# Supplementary Note: Side-chain swaps in an 80-residue minibinder against the quinol monooxygenase YgiN

## The target and its site

The target is the quinol monooxygenase YgiN from *Allokutzneria*, a small enzyme; the chain used here may be one domain of it. The structures in this note, and every change in binding, are a computational model's predictions; nothing was measured.

Target sequence: MILEVAEILVQPGEEEEFEAAYRVAVTHLLGSAGCHSARLTRGVENPSRFVLFVEWESVQAHTEGFRNSPAFTRWREGIGRFLVGTPRVEHFVPAGE

Starting binder sequence: QKKLKDYLYKFKEENFLFLIRYFEYRGNKKMLKVFKALLKESEKTGKPMTFEEILDFVKKKYPDIDLEEVEEYLDFLYVM

Co-folded model of the target and the binder:
Amino acid sequence: MILEVAEILVQPGEEEEFEAAYRVAVTHLLGSAGCHSARLTRGVENPSRFVLFVEWESVQAHTEGFRNSPAFTRWREGIGRFLVGTPRVEHFVPAGE
Amino acid sequence: QKKLKDYLYKFKEENFLFLIRYFEYRGNKKMLKVFKALLKESEKTGKPMTFEEILDFVKKKYPDIDLEEVEEYLDFLYVM
């Protein structure tokens, strides 16, 4: 299991619209081969900052499988307009409880 | 990393269309003009463009455009 951690900055004032768009767009992410779960979180200190947690079978399921698929195109179409700058994306392996 | 986007990744018409819609939505007239021209070039050749081909095209056609800004939006497109 690989945990993707994506920091997403959203245009201030558009956060609720982004959340609504995410609920539709996330179906494309969850439908991608090797995607096991997705969880969107919103910053308390900065409500325009979101962190998306996605469980992947492998890093390649995300960076090669998903990113080269029509699902990625649909995902980007659904949420891209709200984003300020490039998301910061990192991958983690479980290290303990 | 920037190395991965330099030689292996190729940008298709759909990628340029997404950025065009993004720049229309956000009101970035400068980048809108640049990426409309890139879409036209891609349609003319019928081929995806590499990162280097995009930068060379922009440099030649729009010598006053900040290439670093163009790079940032190509990263935006690829990473999202």

The site was formed by target helices carrying R67, F72, T73, W75, R76, E77, I79, G80, R81 and F82, with the loop L83–P87 and two more loop residues, Q11 and E14, at its edge. It offered three arginines, a greasy patch and exposed backbone. The binder met it with helix 1 and with helix 4 and the loop residue that followed, M80.

In each trial, one or two swaps were made on the best design so far, called the baseline.

## Helix 1 and the end of helix 4

With Y25K/M80L on the binder, predicted binding was far down against the baseline, which stayed unchanged. Y25, on helix 1, had packed against the target's R81. M80, in the loop after helix 4, had packed on R76, I79, G80 and L83 of the target, and its backbone had hydrogen-bonded to W75. Neither new side chain settled into a reliable position in the model. Placing a positive lysine near the positive R81 probably did not help, but the two swaps were not separated.

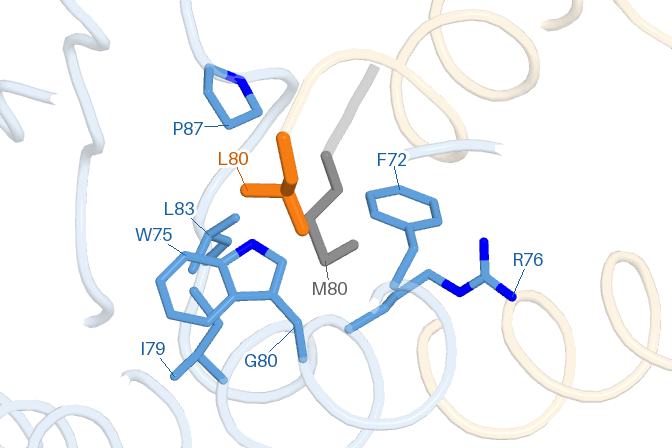
Close-up of M80L near target residues W75, R76, I79 and L83, with the old side chain in gray, the new one in orange and the target's residues in blue. Here and below, any dashes link polar atoms that lie close in one sampled model; the text follows the consensus of the predictions, so the two can differ.

The binder was next changed by E14D/F76W, and what followed for computed binding was a large impairment. The baseline was kept. The binder's E14, on helix 1, had only grazed the target's T73. F76, on helix 4, did more: its ring packed on L83 and G85, and its backbone hydrogen-bonded to T86. The mutant's contacts could not be placed with confidence. Tryptophan is aromatic too, but bulkier than phenylalanine, and may have fitted this spot poorly; the share owed to E14D is unknown.

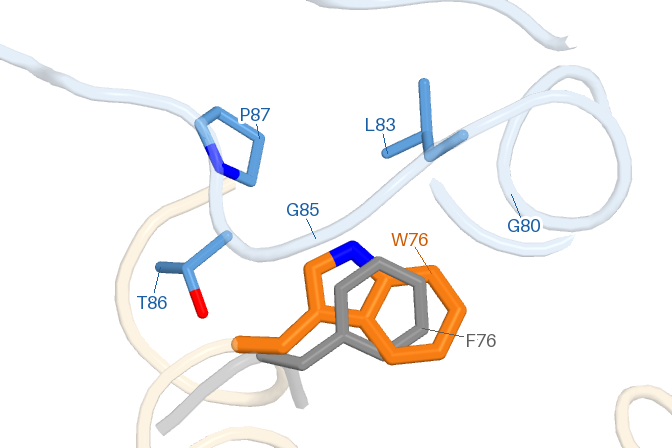
Close-up of F76W beside target residues L83, G85, T86 and P87.

Probably, R21Y/Y22V left the binder holding the target less tightly, by the model's estimate, so the baseline stood. R21, on helix 1, had no lasting contact with the target. Its neighbor Y22 packed on R81, and its side chain hydrogen-bonded to the backbone of L83. Valine has no hydroxyl with which to make that bond, a plausible part of the loss, though R21Y came with it and the mutant's pose was uncertain.

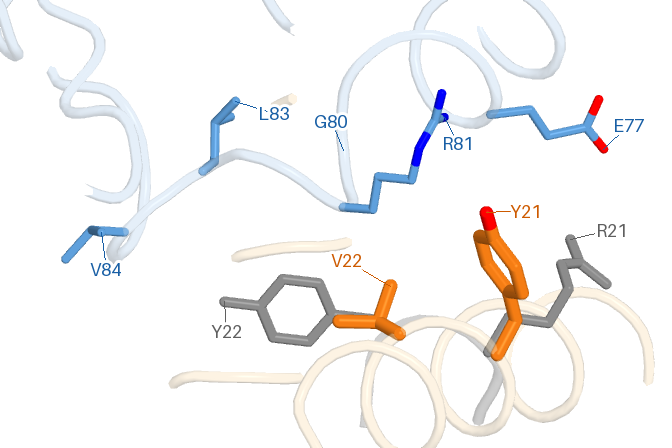
Close-up of R21Y and Y22V with target residues E77, G80, R81 and L83.

Computationally, the binder carrying F18K/R26Y bound far less favorably than the baseline, and neither swap was kept. F18, on helix 1, had packed on the target's R76 and G80. R26, further along the same helix, had packed on and hydrogen-bonded to Q11 and formed a salt bridge with the target's E14. The model gave no dependable placement for either replacement. Both swaps ran against the local charge: lysine was brought toward an arginine, and an uncharged tyrosine cannot form a salt bridge with a glutamate. Which one mattered more cannot be told.

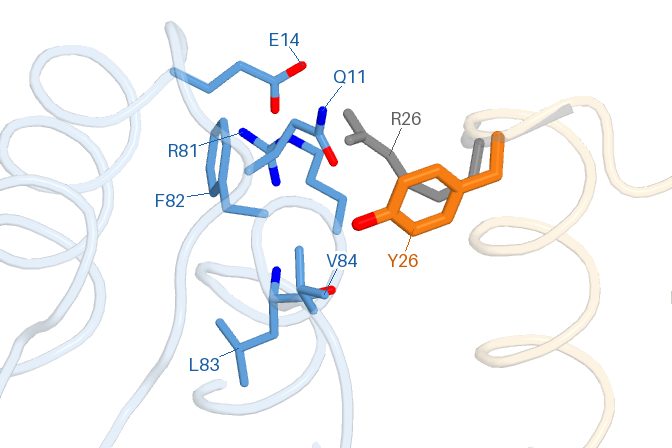
Close-up of R26Y, laid onto the earlier design's pose, near target residues Q11, E14 and R81.

## Binder position 14, facing T73

Following E14Y, the modelled complex showed strongly impaired binding, and the baseline was retained. This was a single swap on helix 1, at a residue that had made only glancing contact with the target's T73. The tyrosine found no trustworthy position. It is much larger than glutamate and carries no charge, and either difference could matter, but so slight a contact does not explain so large a predicted loss.

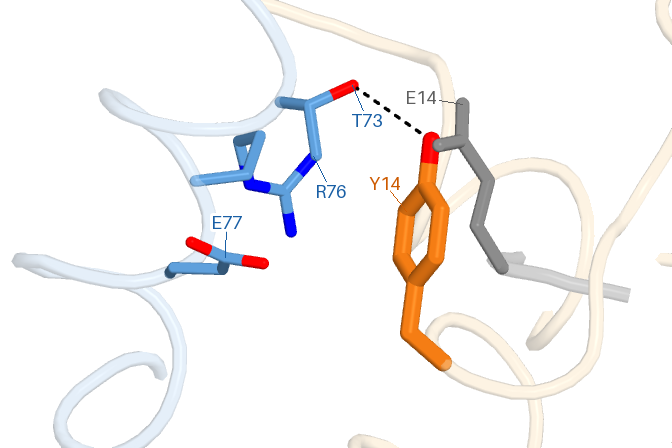
Close-up of E14Y with target residues T73, R76 and E77.

For the E14R mutant, predicted affinity relative to the baseline fell sharply, and glutamate stayed in place. The swap reversed the charge at the same position, again without yielding a settled pose. A positive side chain here would lie in the neighborhood of the target's R76, so repulsion is a reasonable inference, though no contact in the model confirms it.

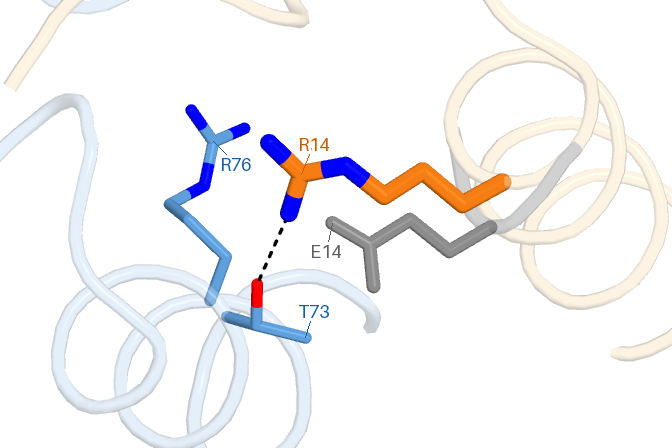
Close-up of E14R with target residues T73 and R76.

## The R81 edge of helix 1

With Y25G on the binder, predicted binding was down against the baseline, and the swap was dropped. Glycine has no side chain, so the packing of Y25 on the target's R81 disappeared. Nearby, the side chain of R26 exchanged its hydrogen bond to Q11 for one to the backbone of R81. Losing the tyrosine's surface is the likeliest reason for the deficit, since the shift at R26 replaced one hydrogen bond with another.

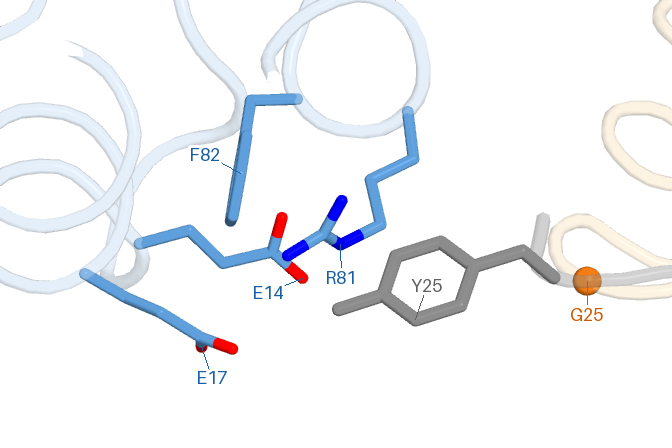
Close-up of Y25G near target residues E14, E17, R81 and F82.

The binder was changed by R26Y/E72D, and the result for computed binding was a severe impairment, leaving the baseline as before. R26 had bridged to the target's E14 and touched Q11, while the binder's E72, on helix 4, had merely brushed T86. Neither new residue could be placed reliably. E72D kept its negative charge, whereas R26Y gave up the positive charge that had paired with E14. That makes R26Y the more likely cause, but the pair was not split.

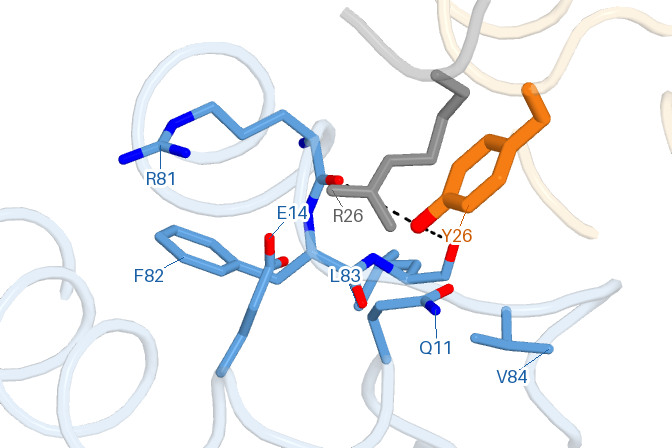
Close-up of R26Y with target residues Q11, E14, R81 and L83.

## Y22 and its neighbors

Probably, Y22F/Y78W left the binder gripping the target less tightly, according to the model, and the baseline held. F22 still packed on R81 and added G80, but without a hydroxyl it lost the hydrogen bond to the backbone of L83. On helix 4, Y78 had lightly touched R67 and F72; as tryptophan, its backbone hydrogen-bonded to R67. M80 meanwhile lost its backbone hydrogen bond to W75 and its packing on I79. The missing hydroxyl fits the result, but Y78W may have contributed.

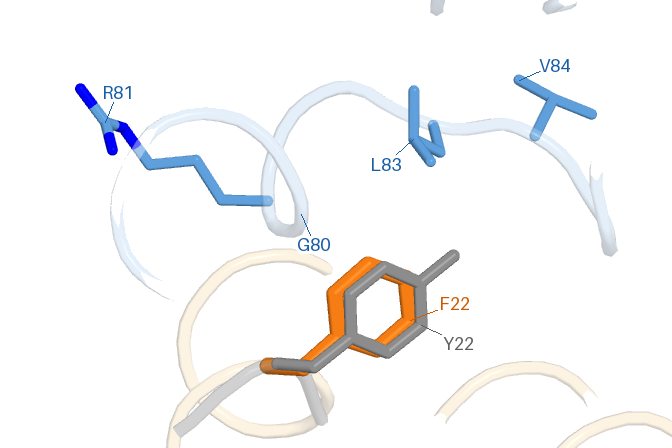
Close-up of Y22F with target residues G80, R81, L83 and V84.

Computationally, the binder carrying Y22L bound much less favorably than the baseline, so Y22 was kept. Here the position was tested alone. Leucine is greasy but has neither an aromatic ring nor a hydroxyl, and the model could not place it with confidence. The loss is consistent with a need for tyrosine's combination of ring and polar group against R81 and the backbone of L83.

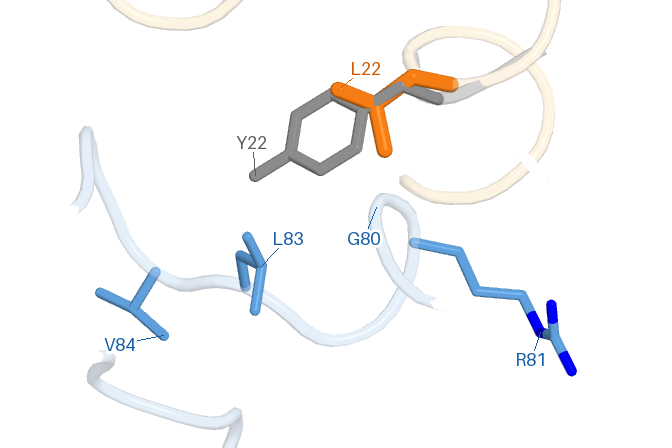
Close-up of Y22L with target residues G80, R81, L83 and V84.

Following R21H/Y25E, the modelled complex showed heavily impaired binding, and the baseline did not move. R21 had no steady partner, and Y25 had packed on R81. A glutamate might be expected to attract that arginine, yet no reliable contact formed. The swap did remove the tyrosine's aromatic surface, which may have outweighed any gain in charge; the part played by R21H remains open.

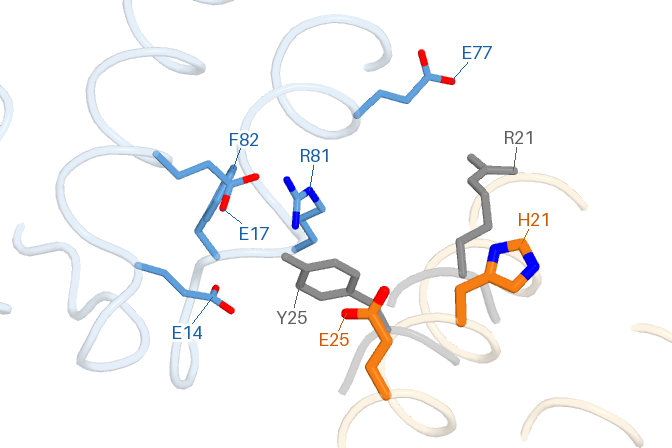
Close-up of R21H and Y25E near target residues E14, E77, R81 and F82.

## Helix 4 and the R76 patch

For the L77I mutant, predicted affinity relative to the baseline rose, and I77 was carried forward in the new baseline. L77, near the end of helix 4, had packed on the target's R76 while its backbone hydrogen-bonded to the same residue. Isoleucine kept the backbone bond but not the packing. Elsewhere, the side chain of N15 on helix 1 gained a hydrogen bond to R76. M80 moved its backbone hydrogen bond from W75 to R67 and its packing from R76 and I79 to L52. The polar contact from N15 may have suited the charged R76 better than leucine's greasy surface did.

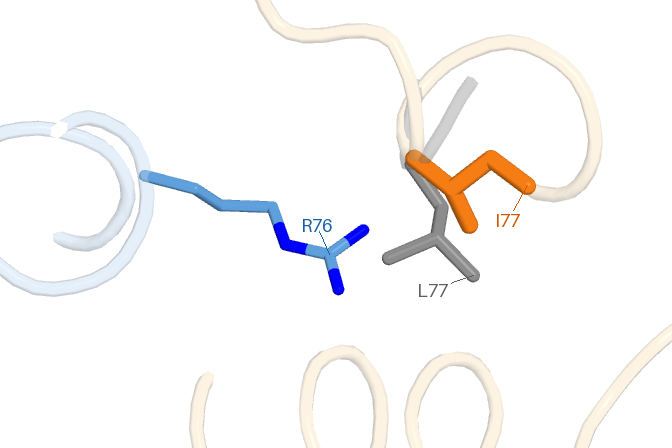
Close-up of L77I beside target residue R76.

With Y25H/V79K on the binder, predicted binding was down against the new baseline, which was kept. H25 still packed on R81. V79, on helix 4, had packed on F72, R76, I79 and L83; K79 offered only a backbone hydrogen bond to R67. The side chain of R26 gained a bond to the backbone of F82, but N15 lost its bond to R76, and M80 returned to W75 and R76. Trading a greasy side chain for a charged one in a greasy pocket is a possible cause, but this pair alone cannot show it.

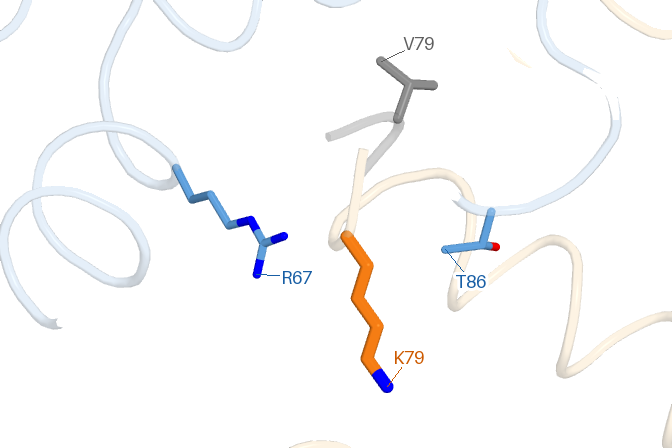
Close-up of V79K with target residues R67 and T86, the old binder laid onto the new pose.

The binder was changed by Y25H alone, and what followed for computed binding was a large impairment, so Y25 stayed. The histidine again packed on R81, and M80 gained packing on I79 and L83. Lost were the N15 hydrogen bond to R76 and M80's contacts with L52 and R67. Position 25 was therefore enough to cause a loss, and V79K had not visibly deepened it. Histidine is smaller than tyrosine, but the surviving contact with R81 leaves the size of the drop largely unexplained.

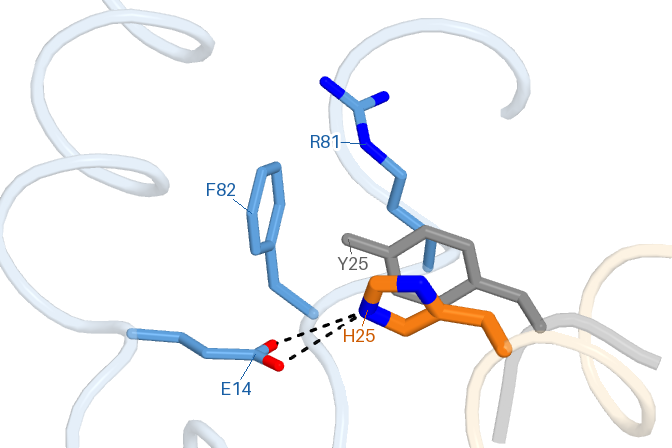
Close-up of Y25H with target residues E14, R81 and F82.

Probably, E72H left the binder holding the target less tightly, in the model's view, and the baseline remained. E72 had barely met T86, whereas H72 packed on G85. I77 gained packing on R76, V79 a backbone hydrogen bond to R67, and M80 packing on R76. Against these, N15 lost its hydrogen bond to R76, and M80 its contacts with L52 and R67. Contacts were both won and lost, so they do not settle the matter; the missing polar contact at R76 is one candidate.

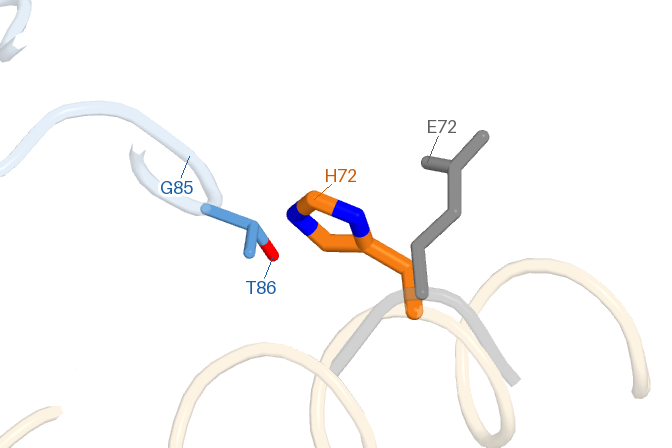
Close-up of E72H with target residues G85 and T86.

Computationally, the binder carrying N15D/I77A bound far more favorably than the baseline, and both swaps were carried forward. N15 had hydrogen-bonded to the target's R76; D15 formed a salt bridge with it. A77, much smaller than isoleucine, kept the backbone hydrogen bond to R76. The side chain of Y9 gained a hydrogen bond to R67, while M80's backbone bond moved back to W75 and its packing to R76. Opposite charges at D15 and R76 offer a natural explanation, but the two swaps were never tested apart.

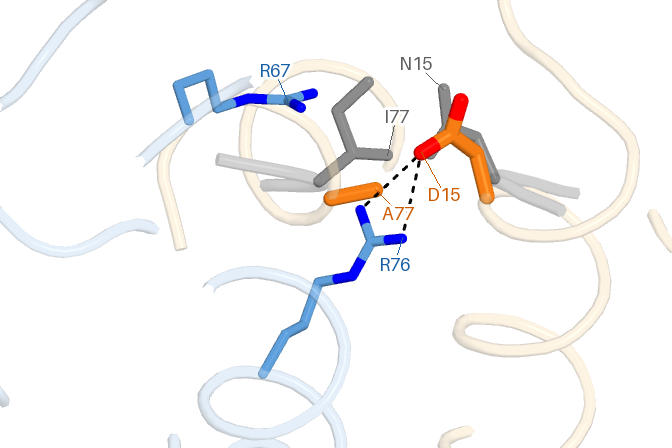
Close-up of N15D and I77A with target residues R67 and R76.

Following F76P, the modelled complex showed severely impaired binding, and F76 was kept. The phenylalanine had packed on L83 and G85, with its backbone hydrogen-bonded to T86. Proline has no aromatic ring and commonly disturbs helices, and no confident placement emerged. Either property could account for the predicted loss.

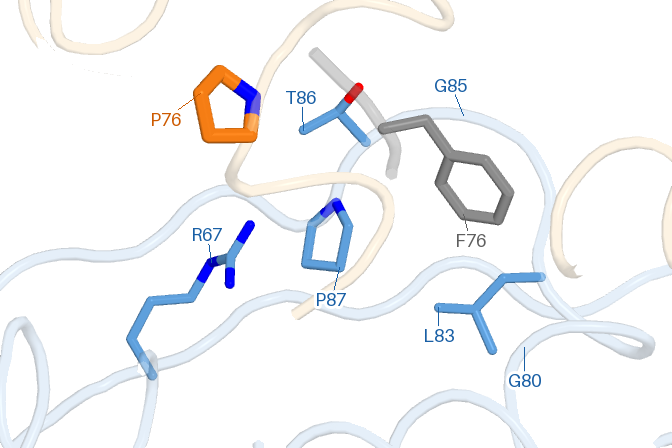
Close-up of F76P, laid onto the earlier design's pose, near target residues L83, G85, T86 and P87.

## The final design

The best design overall was the N15D/I77A mutant, which differed from the starting binder by N15D and L77A. Its predicted binding was far stronger than the start's, and its modelled interface was confident. In it, R21 also formed a salt bridge with the target's E77.

Final binder sequence: QKKLKDYLYKFKEEDFLFLIRYFEYRGNKKMLKVFKALLKESEKTGKPMTFEEILDFVKKKYPDIDLEEVEEYLDFAYVM

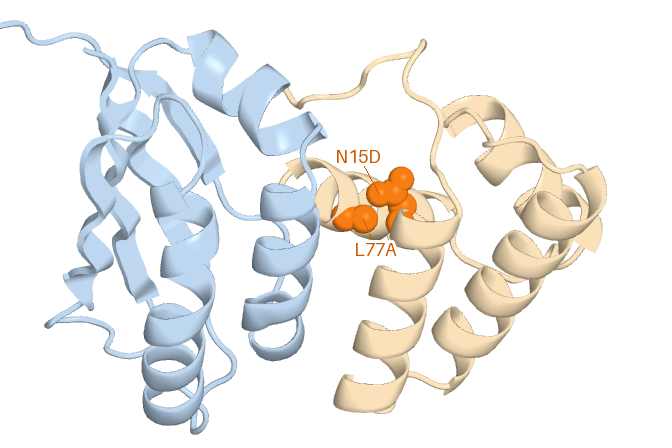
The whole final complex, with the target in pale blue, the binder in pale orange and the side chains that differ from the start shown as orange spheres.

## What this target wants from a binder

The predictions favor a helix 1 that answers the target's charges and keeps its tyrosines. Position 15 appears to want a negative side chain for R76, although N15D was tested only with I77A. Position 26 seems to want a positive one for the target's E14; both tyrosine trials there were paired with other swaps. Y22 is best left alone: leucine by itself was predicted to be much worse, and valine and phenylalanine also lost in pairs. Y25 should stay as well, since glycine and histidine each failed alone. E14 tolerated neither tyrosine nor arginine, for reasons its faint contact does not reveal.

On helix 4, position 76 favors phenylalanine against L83 and G85; proline failed alone, and tryptophan failed alongside E14D. Position 77 works mainly through its backbone, and the smaller or reshaped side chains tried there accompanied both gains. Glutamate at 72 was preferred to histidine. F18 and M80 cover greasy surface and are sensibly kept, though their swaps were tested only in pairs, as was V79K.

What to avoid, on these predictions, is positive charge facing R76 or R81, loss of the aromatic side chains at 22, 25 and 76, and proline near the end of helix 4.